Student: Which surface of the target does this binder cover?

Tutor: The target is an AB hydrolase-1 domain-containing protein from Candidatus Staskawiczbacteria. The binder, a nanobody, covers a stretch of strand and the neighbouring helices and loops. All structures and binding effects here are predicted, and none is measured.

Student: These are the starting sequences, each numbered sequentially, with no antibody numbering scheme.

Target: MDPILFVHGFGANERQYQPIIRYLEQKGIKNFYEFIYDSSVGLHPIKTIAKELSEYIAENMKEENINIIGISQGGIIALAYLKYYKNKNVKKLFTLCSPHKGSRLANILNLPGIIDLRPNSKLLKELEAFAQDQKIDIYSVYTPFDLMVFPGWNARTKYGKTKIVFAPAHPVAFFWPATKIFIYKNLK

Binder: QVQLQQSGGGLVQAGGSLRLSCAASGRTSYIRATGWFRQAPGKEREFVGGISISDDRTTYADSVRGRFTISRDDAKATVYLQMNSLKPEDTAVYYCATSARLNMSDEVEDFPIWGQGTQVTVSS

A model of the two together, with the target as the first chain:
């Protein structure tokens, strides 16, 4: 099994995906990495964080083929890595409540990492065009009850598999049973 | 970029003790495990022991269990290998290595970052 790299979301840390790791370990999957970055308050442009992700991957991961699970903005960071700074073959990309079409909440703050996530931002338009031309396996999860990615359907994609989960909130969607099952079924 | 600087080692009589140090610099926050390996002349590099950062759990090869102890000092970003009751067969070049893998491994292939090596010689 190719390694799985976790990229956490805004204002978060490794605890965000621990339930996913526990579930996958119970299924016999063992090879995990995590990229930890300063995600507080949106001070850094998404592309800057994606460059750091690229450096992390090159320095710390020996495998040429990897899978990525990006949570919230972590999914956008992973996609930016693929477009601008790719240095490994990403077999499958899972994006969990990631704002592919932006979030209307991002209009509230004028910080570089938040501006990148506004609906119709230059970054998100470039990433959508890139993803439509790519042959990577993209697997999106969203909940219609998401108040962080608002509206919640902005986290789905037109160019991959999308799973709706009826989790009652943004962070609950990450450990919802259907989310973990969807991830495992599509890792094969 | 993580760099590992080793220190300690040298010549010691059988039954003696040595402490090896492995000091990390650079982006040490990416380190999730530190392993110690050794290579005797003409032999493959073998696992000695390791420590997982997340829970301070240590693992040892059977040949050194009970004689070697791994500890760490987070403030100095340093991991130590305390070697007691040394035997001539412990003579080797000792290497520390780090990994960002969340699961501890005893395989050389799973560690991308290595220290420079430190000679330990145990005389009869």
């Amino acid at each position: 099994m190719d390694p799985i790299l976790f990229v956490h979301g805004f204002g978060a840390n490794e605890r965000q995906y621990q339930p996913i790791i526990r579930y996958l370990e119970q299924k016999g999957i063992k090879n995990f990495y995590e990229f930890i970055y300063d995600s507080s308050v949106g001070l850094h442009p998404i592309k800057t964080i994606a460059k750091e992700l690229s450096e992390y991957i090159a320095e710390n991961m020996k495998e040429e083929n990897i899978n990525i699970i990006g949570i919230s903005q972590g999914g956008i960071i992973a996609l930016a890595y693929l477009k601008y700074y790719k240095n490994k073959n990403v077999k499958k990309l899972f994006t969990l409540c990631s704002p592919h079409k932006g979030s209307r909440l991002a209009n509230i703050l004028n910080l570089p990492g938040i501006i990148d996530l506004r609906p119709n931002s230059k970054l998100l338009k470039e990433l959508e065009a890139f993803a439509q031309d790519q042959k990577i396996d993209i697997y999106s999860v969203y909940t219609p009850f998401d108040l962080m990615v608002f509206p919640g359907w902005n986290a789905r994609t037109k160019y991959g598999k999308t799973k709706i989960v009826f989790a009652p909130a943004h962070p609950v969607a990450f450990f919802w049973p259907a989310t973990k099952i969807f991830i495992y079924k599509n890792l094969k | 970029q993580v760099q590992l600087q080793q220190s300690g080692g040298g010549l010691v009589q059988a039954g003696g003790s040595l402490r090896l140090s492995c000091a990390a610099s650079g982006r040490t926050s990416y380190i999730r495990a530190t392993g110690w390996f050794r290579q005797a002349p003409g032999k493959e590099r073998e696992f000695v022991g390791g420590i997982s950062i997340s829970d301070d759990r240590t693992t040892y090869a059977d040949s050194v269990r009970g004689r070697f102890t791994i500890s760490r000092d987070d403030a100095k970003a340093t991991v130590y290998l305390q070697m007691n009751s040394l035997k001539p067969e412990d003579t080797a070049v000792y290497y520390c290595a780090t990994s960002a893998r969340l699961n501890m491994s005893d395989e050389v292939e799973d560690f991308p970052i290595w220290g420079q090596g430190t000679q330990v010689t145990v005389s009869s």

How do they meet?

Tutor: The binder's CDR3 loop runs along target residues N31 to E34 and also reaches E25, N60 and K62. CDR1 meets the target's E34, Y56 and N60, and the binder's N-terminus touches E59. Each design is compared with the incumbent, the best so far.

Student: Does L102Y in the binder enhance binding?

Tutor: No, it reduces predicted binding. L102, in CDR3, lies against the target's F32, Y33 and E34 and makes a backbone-to-backbone hydrogen bond with F32. Tyrosine keeps that bond, touches I21 and hydrogen-bonds to Q18, but leaves Y33. Binder R101 gains a salt bridge to target E63, while binder Q1 loses its hydrogen bond to E59. The larger ring may shift the fit.

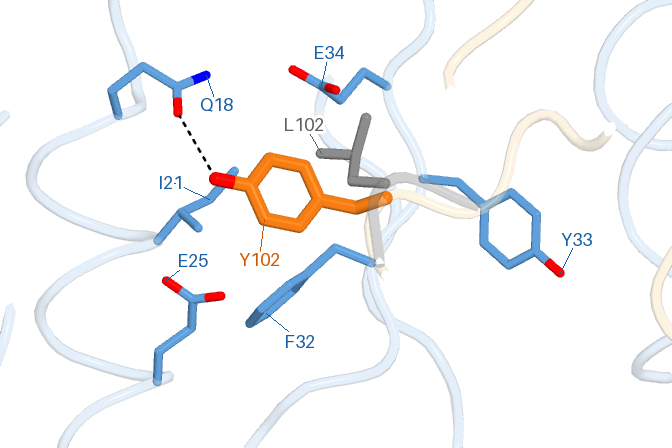
L102Y near target Q18, I21 and F32 to E34, with the old side chain gray, the new one orange and target residues blue. Here and below, any dashes link polar atoms that lie close in one sampled model; the text goes by what most predictions agree on, which may be fewer bonds.

Student: Does L102D weaken the binder's hold?

Tutor: Yes, the predicted hold is greatly reduced, and no reliable bound arrangement emerges. Aspartate puts a negative charge where leucine met the target's aromatic residues and acidic E34, which is probably costly.

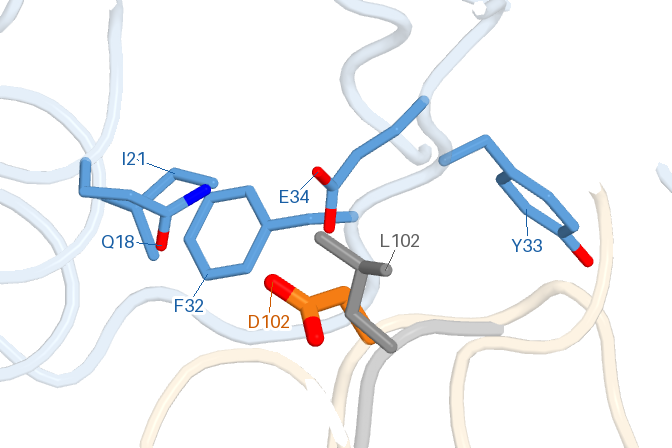
L102D beside target I21, F32, Y33 and E34.

Student: Does L102P impair binding?

Tutor: Yes, predicted binding is severely impaired, and the binder's placement becomes uncertain. Proline has no backbone NH and restricts the loop's shape, so it may disrupt the pairing with target F32.

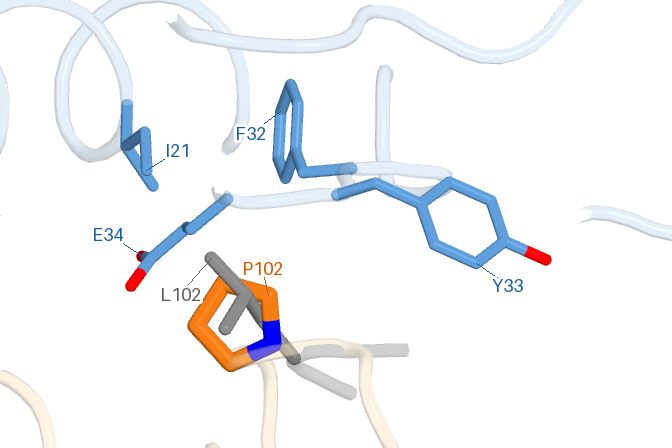
L102P with target I21, F32, Y33 and E34.

Student: Judge L102F: does binding drop?

Tutor: Yes, it drops steeply in the prediction, with no trustworthy complex to inspect. Phenylalanine is hydrophobic like leucine, so shape seems to matter too. Tyrosine's hydrogen bond to target Q18 might explain why that ring suffers less.

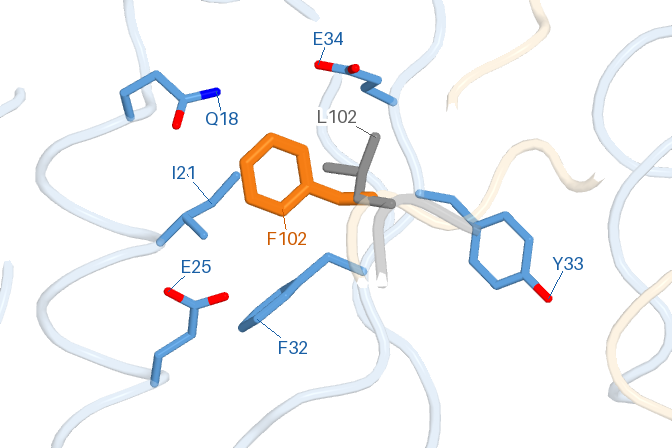
L102F near target Q18, I21, F32, Y33 and E34.

Student: Does M104F lose or gain affinity?

Tutor: It gains predicted affinity and becomes the incumbent. Neither side chain at this CDR3 position touches the target consistently, and binder Y30 loses contact with target N60. The contacts don't explain the gain, though the ring might steady the loop.

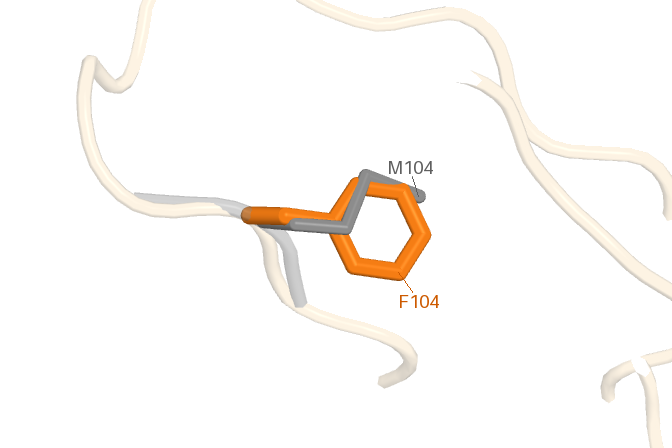
M104F, with no target residue near enough to draw.

Student: If L102G were the only difference from the incumbent, would binding stay the same?

Tutor: No, it is predicted to decrease sharply, leaving the docking unresolved. Glycine removes the side chain that rests on target F32 to E34 and probably loosens the backbone as well.

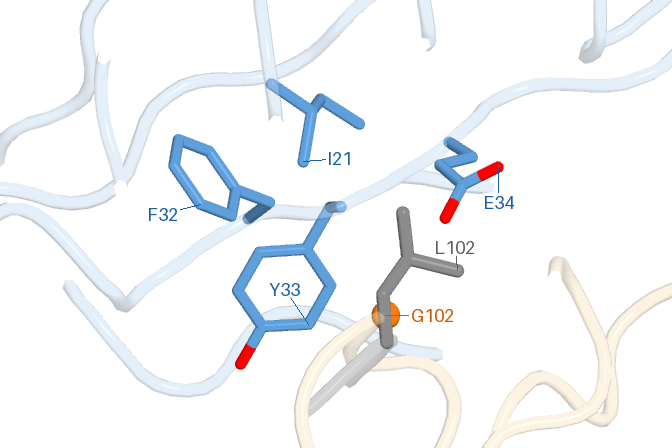
L102G beside target I21, F32, Y33 and E34.

Student: Does R101Y enhance binding?

Tutor: No, it greatly reduces predicted binding, and the binder finds no convincing position. R101, in CDR3, hydrogen-bonds to the target's N31 and lies against N31 and Y33. A rigid, neutral ring presumably cannot replace arginine's flexible stem and charged hydrogen-bonding tip.

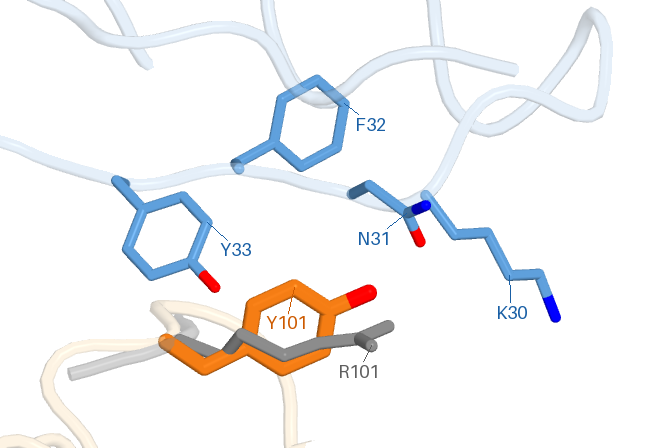
R101Y with target K30, N31, F32 and Y33.

Student: Does P112A weaken the hold?

Tutor: No, the modelled hold becomes firmer, so P112A joins M104F in the incumbent. Proline and alanine both touch the target's N60 and K62 from late in CDR3. With the same partners, the benefit may come from freeing the backbone of proline's ring.

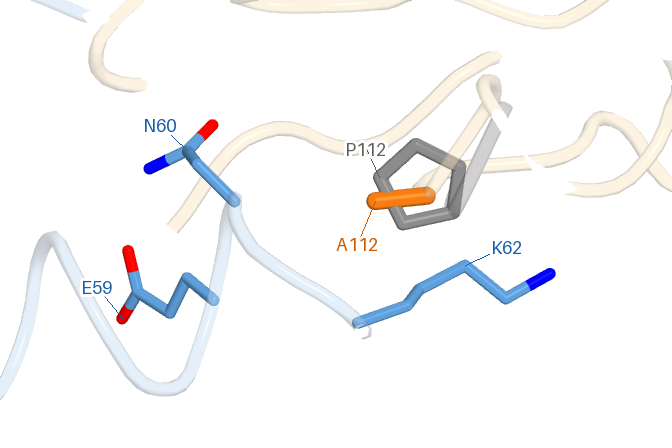
P112A near target E59, N60 and K62.

Student: Does F111A impair binding?

Tutor: Yes, computed binding is badly impaired. F111, in CDR3, only grazes target K62, and alanine makes a backbone hydrogen bond to it. Binder Y30 regains target N60, and binder D110 escapes the like charge of target E63, but binder A112 loses both N60 and K62. The phenyl ring may support the loop's shape.

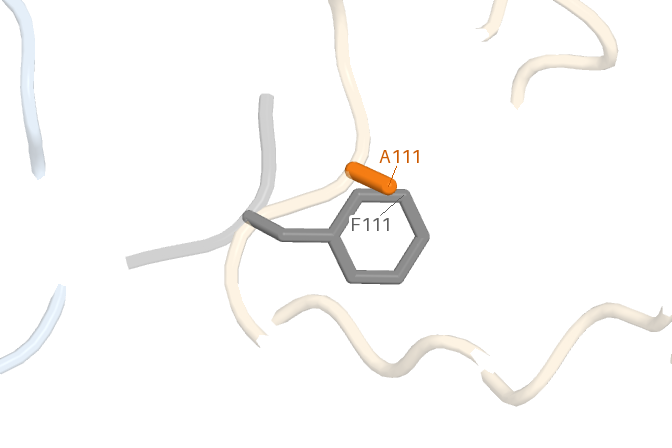
F111A, with no target residue within drawing range.

Student: Judge N103D: does binding drop?

Tutor: No, it holds roughly steady in the prediction, and the incumbent stays. N103, in CDR3, hydrogen-bonds to target E25 and touches K30. Aspartate cannot donate that bond, but keeps K30, touches N31 and hydrogen-bonds to the backbone of N31 and F32. The trade appears about even.

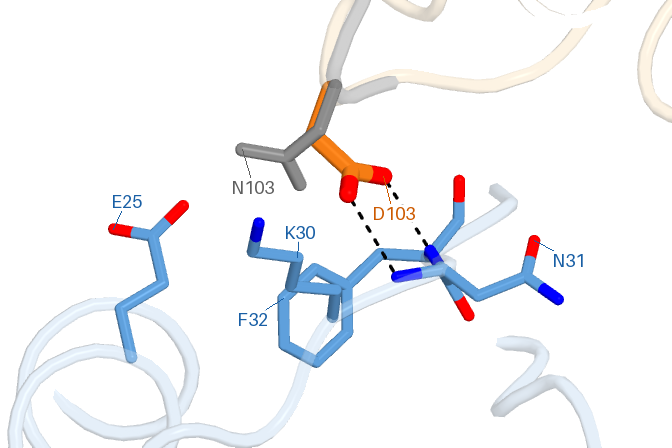
N103D among target E25, K30, N31 and F32.

Student: Does Y30R gain or lose affinity?

Tutor: It loses predicted affinity. Y30, in CDR1, rests against target Y56. Arginine keeps that contact, adds F35 and forms a salt bridge with target E52, as does binder R27. Exposed salt bridges can be worth little, and perhaps these don't make up for the lost aromatic ring.

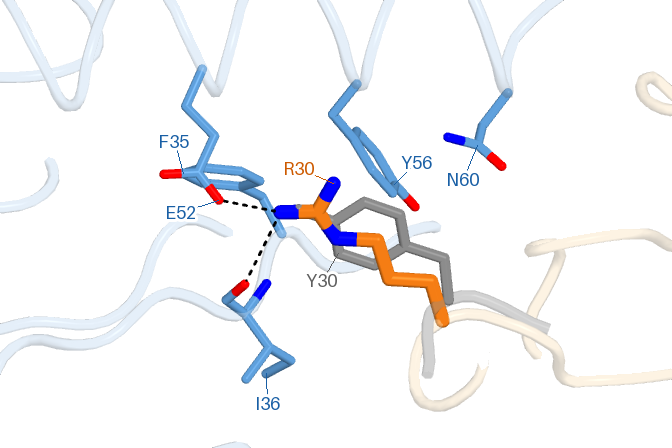
Y30R near target F35, I36, E52, Y56 and N60.

Student: With E109K as the only difference, would binding stay the same?

Tutor: No, it is predicted to increase, and the incumbent now carries E109K too. Both side chains at this CDR3 position merely brush target K62. Binder Q1 recovers its backbone hydrogen bond to target E59, while binder N103 leaves K30. A positive charge may suit a surface bearing E59 and E63, but no new salt bridge confirms that.

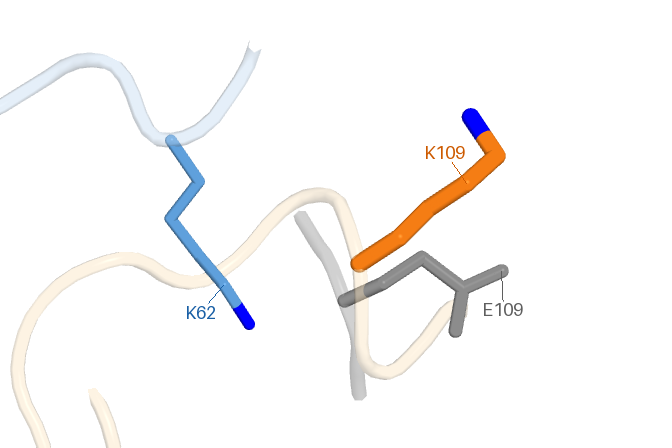
E109K beside target K62.

Student: Does S52D enhance binding?

Tutor: No, predicted binding is essentially unaltered, so serine stays. Neither residue at this CDR2 position has a lasting contact with the target, which fits the lack of effect.

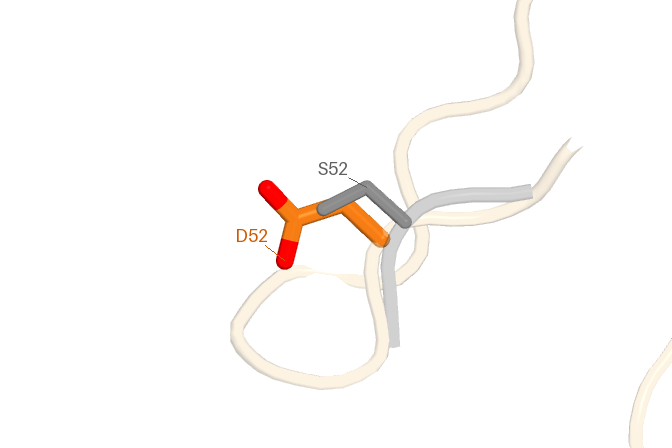
S52D, with no target residue close enough to show.

Student: Does F111L weaken the hold?

Tutor: Yes, the predicted hold is much reduced. Like alanine, leucine replaces a glancing contact with a backbone hydrogen bond to target K62. Binder N103 regains target K30, but binder L102 loses Y33. Both replacements disturb contacts elsewhere in CDR3, suggesting that the loop needs the ring and that hydrophobicity alone is not enough.

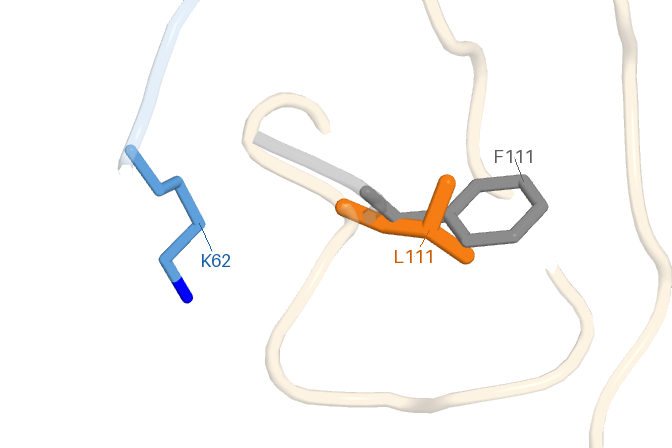
F111L next to target K62.

Student: Does R101E impair binding?

Tutor: Yes, predicted binding is heavily impaired, and no dependable complex forms. In the incumbent, arginine hydrogen-bonds to the target's N31 and the backbone of K30, and lies against Y33. Glutamate is shorter, oppositely charged and cannot donate those bonds. As with tyrosine, losing arginine's reach and tip is the likely cause.

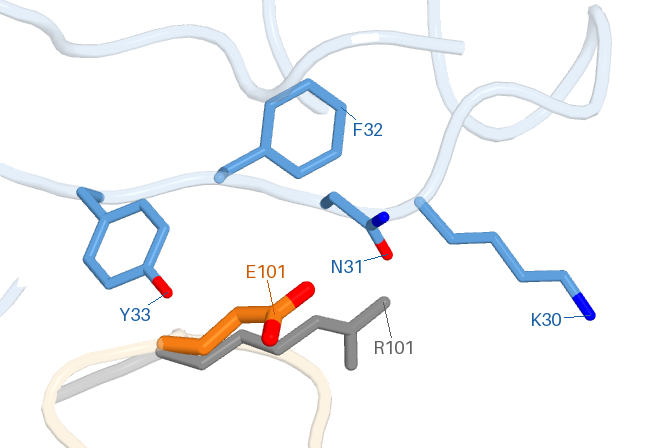
R101E with target K30, N31, F32 and Y33.

Student: Which design is best overall?

Tutor: The one carrying M104F, E109K and P112A. It is predicted to bind far better than the start, and its interface is modelled with confidence.

Final binder: QVQLQQSGGGLVQAGGSLRLSCAASGRTSYIRATGWFRQAPGKEREFVGGISISDDRTTYADSVRGRFTISRDDAKATVYLQMNSLKPEDTAVYYCATSARLNFSDEVKDFAIWGQGTQVTVSS

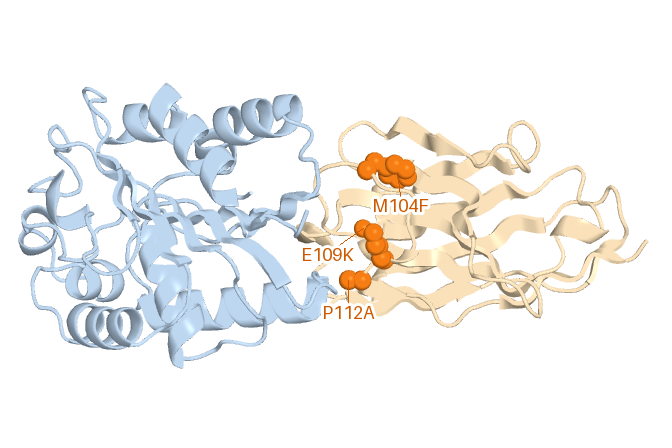
The whole final complex, with the target pale blue, the binder pale orange and the changed side chains as orange spheres.

Student: What does this target want from a binder?

Tutor: The predictions favor a CDR3 fitted closely to the target's N31 to E34 strand. Binder position 101 wants arginine's long hydrogen-bond donor. Position 102 wants leucine's branched, nonpolar shape, with its backbone paired to target F32. Position 103 accepts asparagine or aspartate. Binder Y30 is preferred over arginine against target Y56. Binder A100 against Y33, Y56 and N60, the R32 salt bridge to E34, and Q1 at E59 also contribute contacts, though no change tests them.

At the margins, the predictions favor phenylalanine at binder positions 104 and 111, lysine at 109 and alanine at 112. They argue against rings, acid or glycine at 102, tyrosine or glutamate at 101, and a smaller side chain at 111. Extra hydrogen bonds or salt bridges are no guarantee of better predicted binding, and a residue that hardly meets the target can still matter greatly.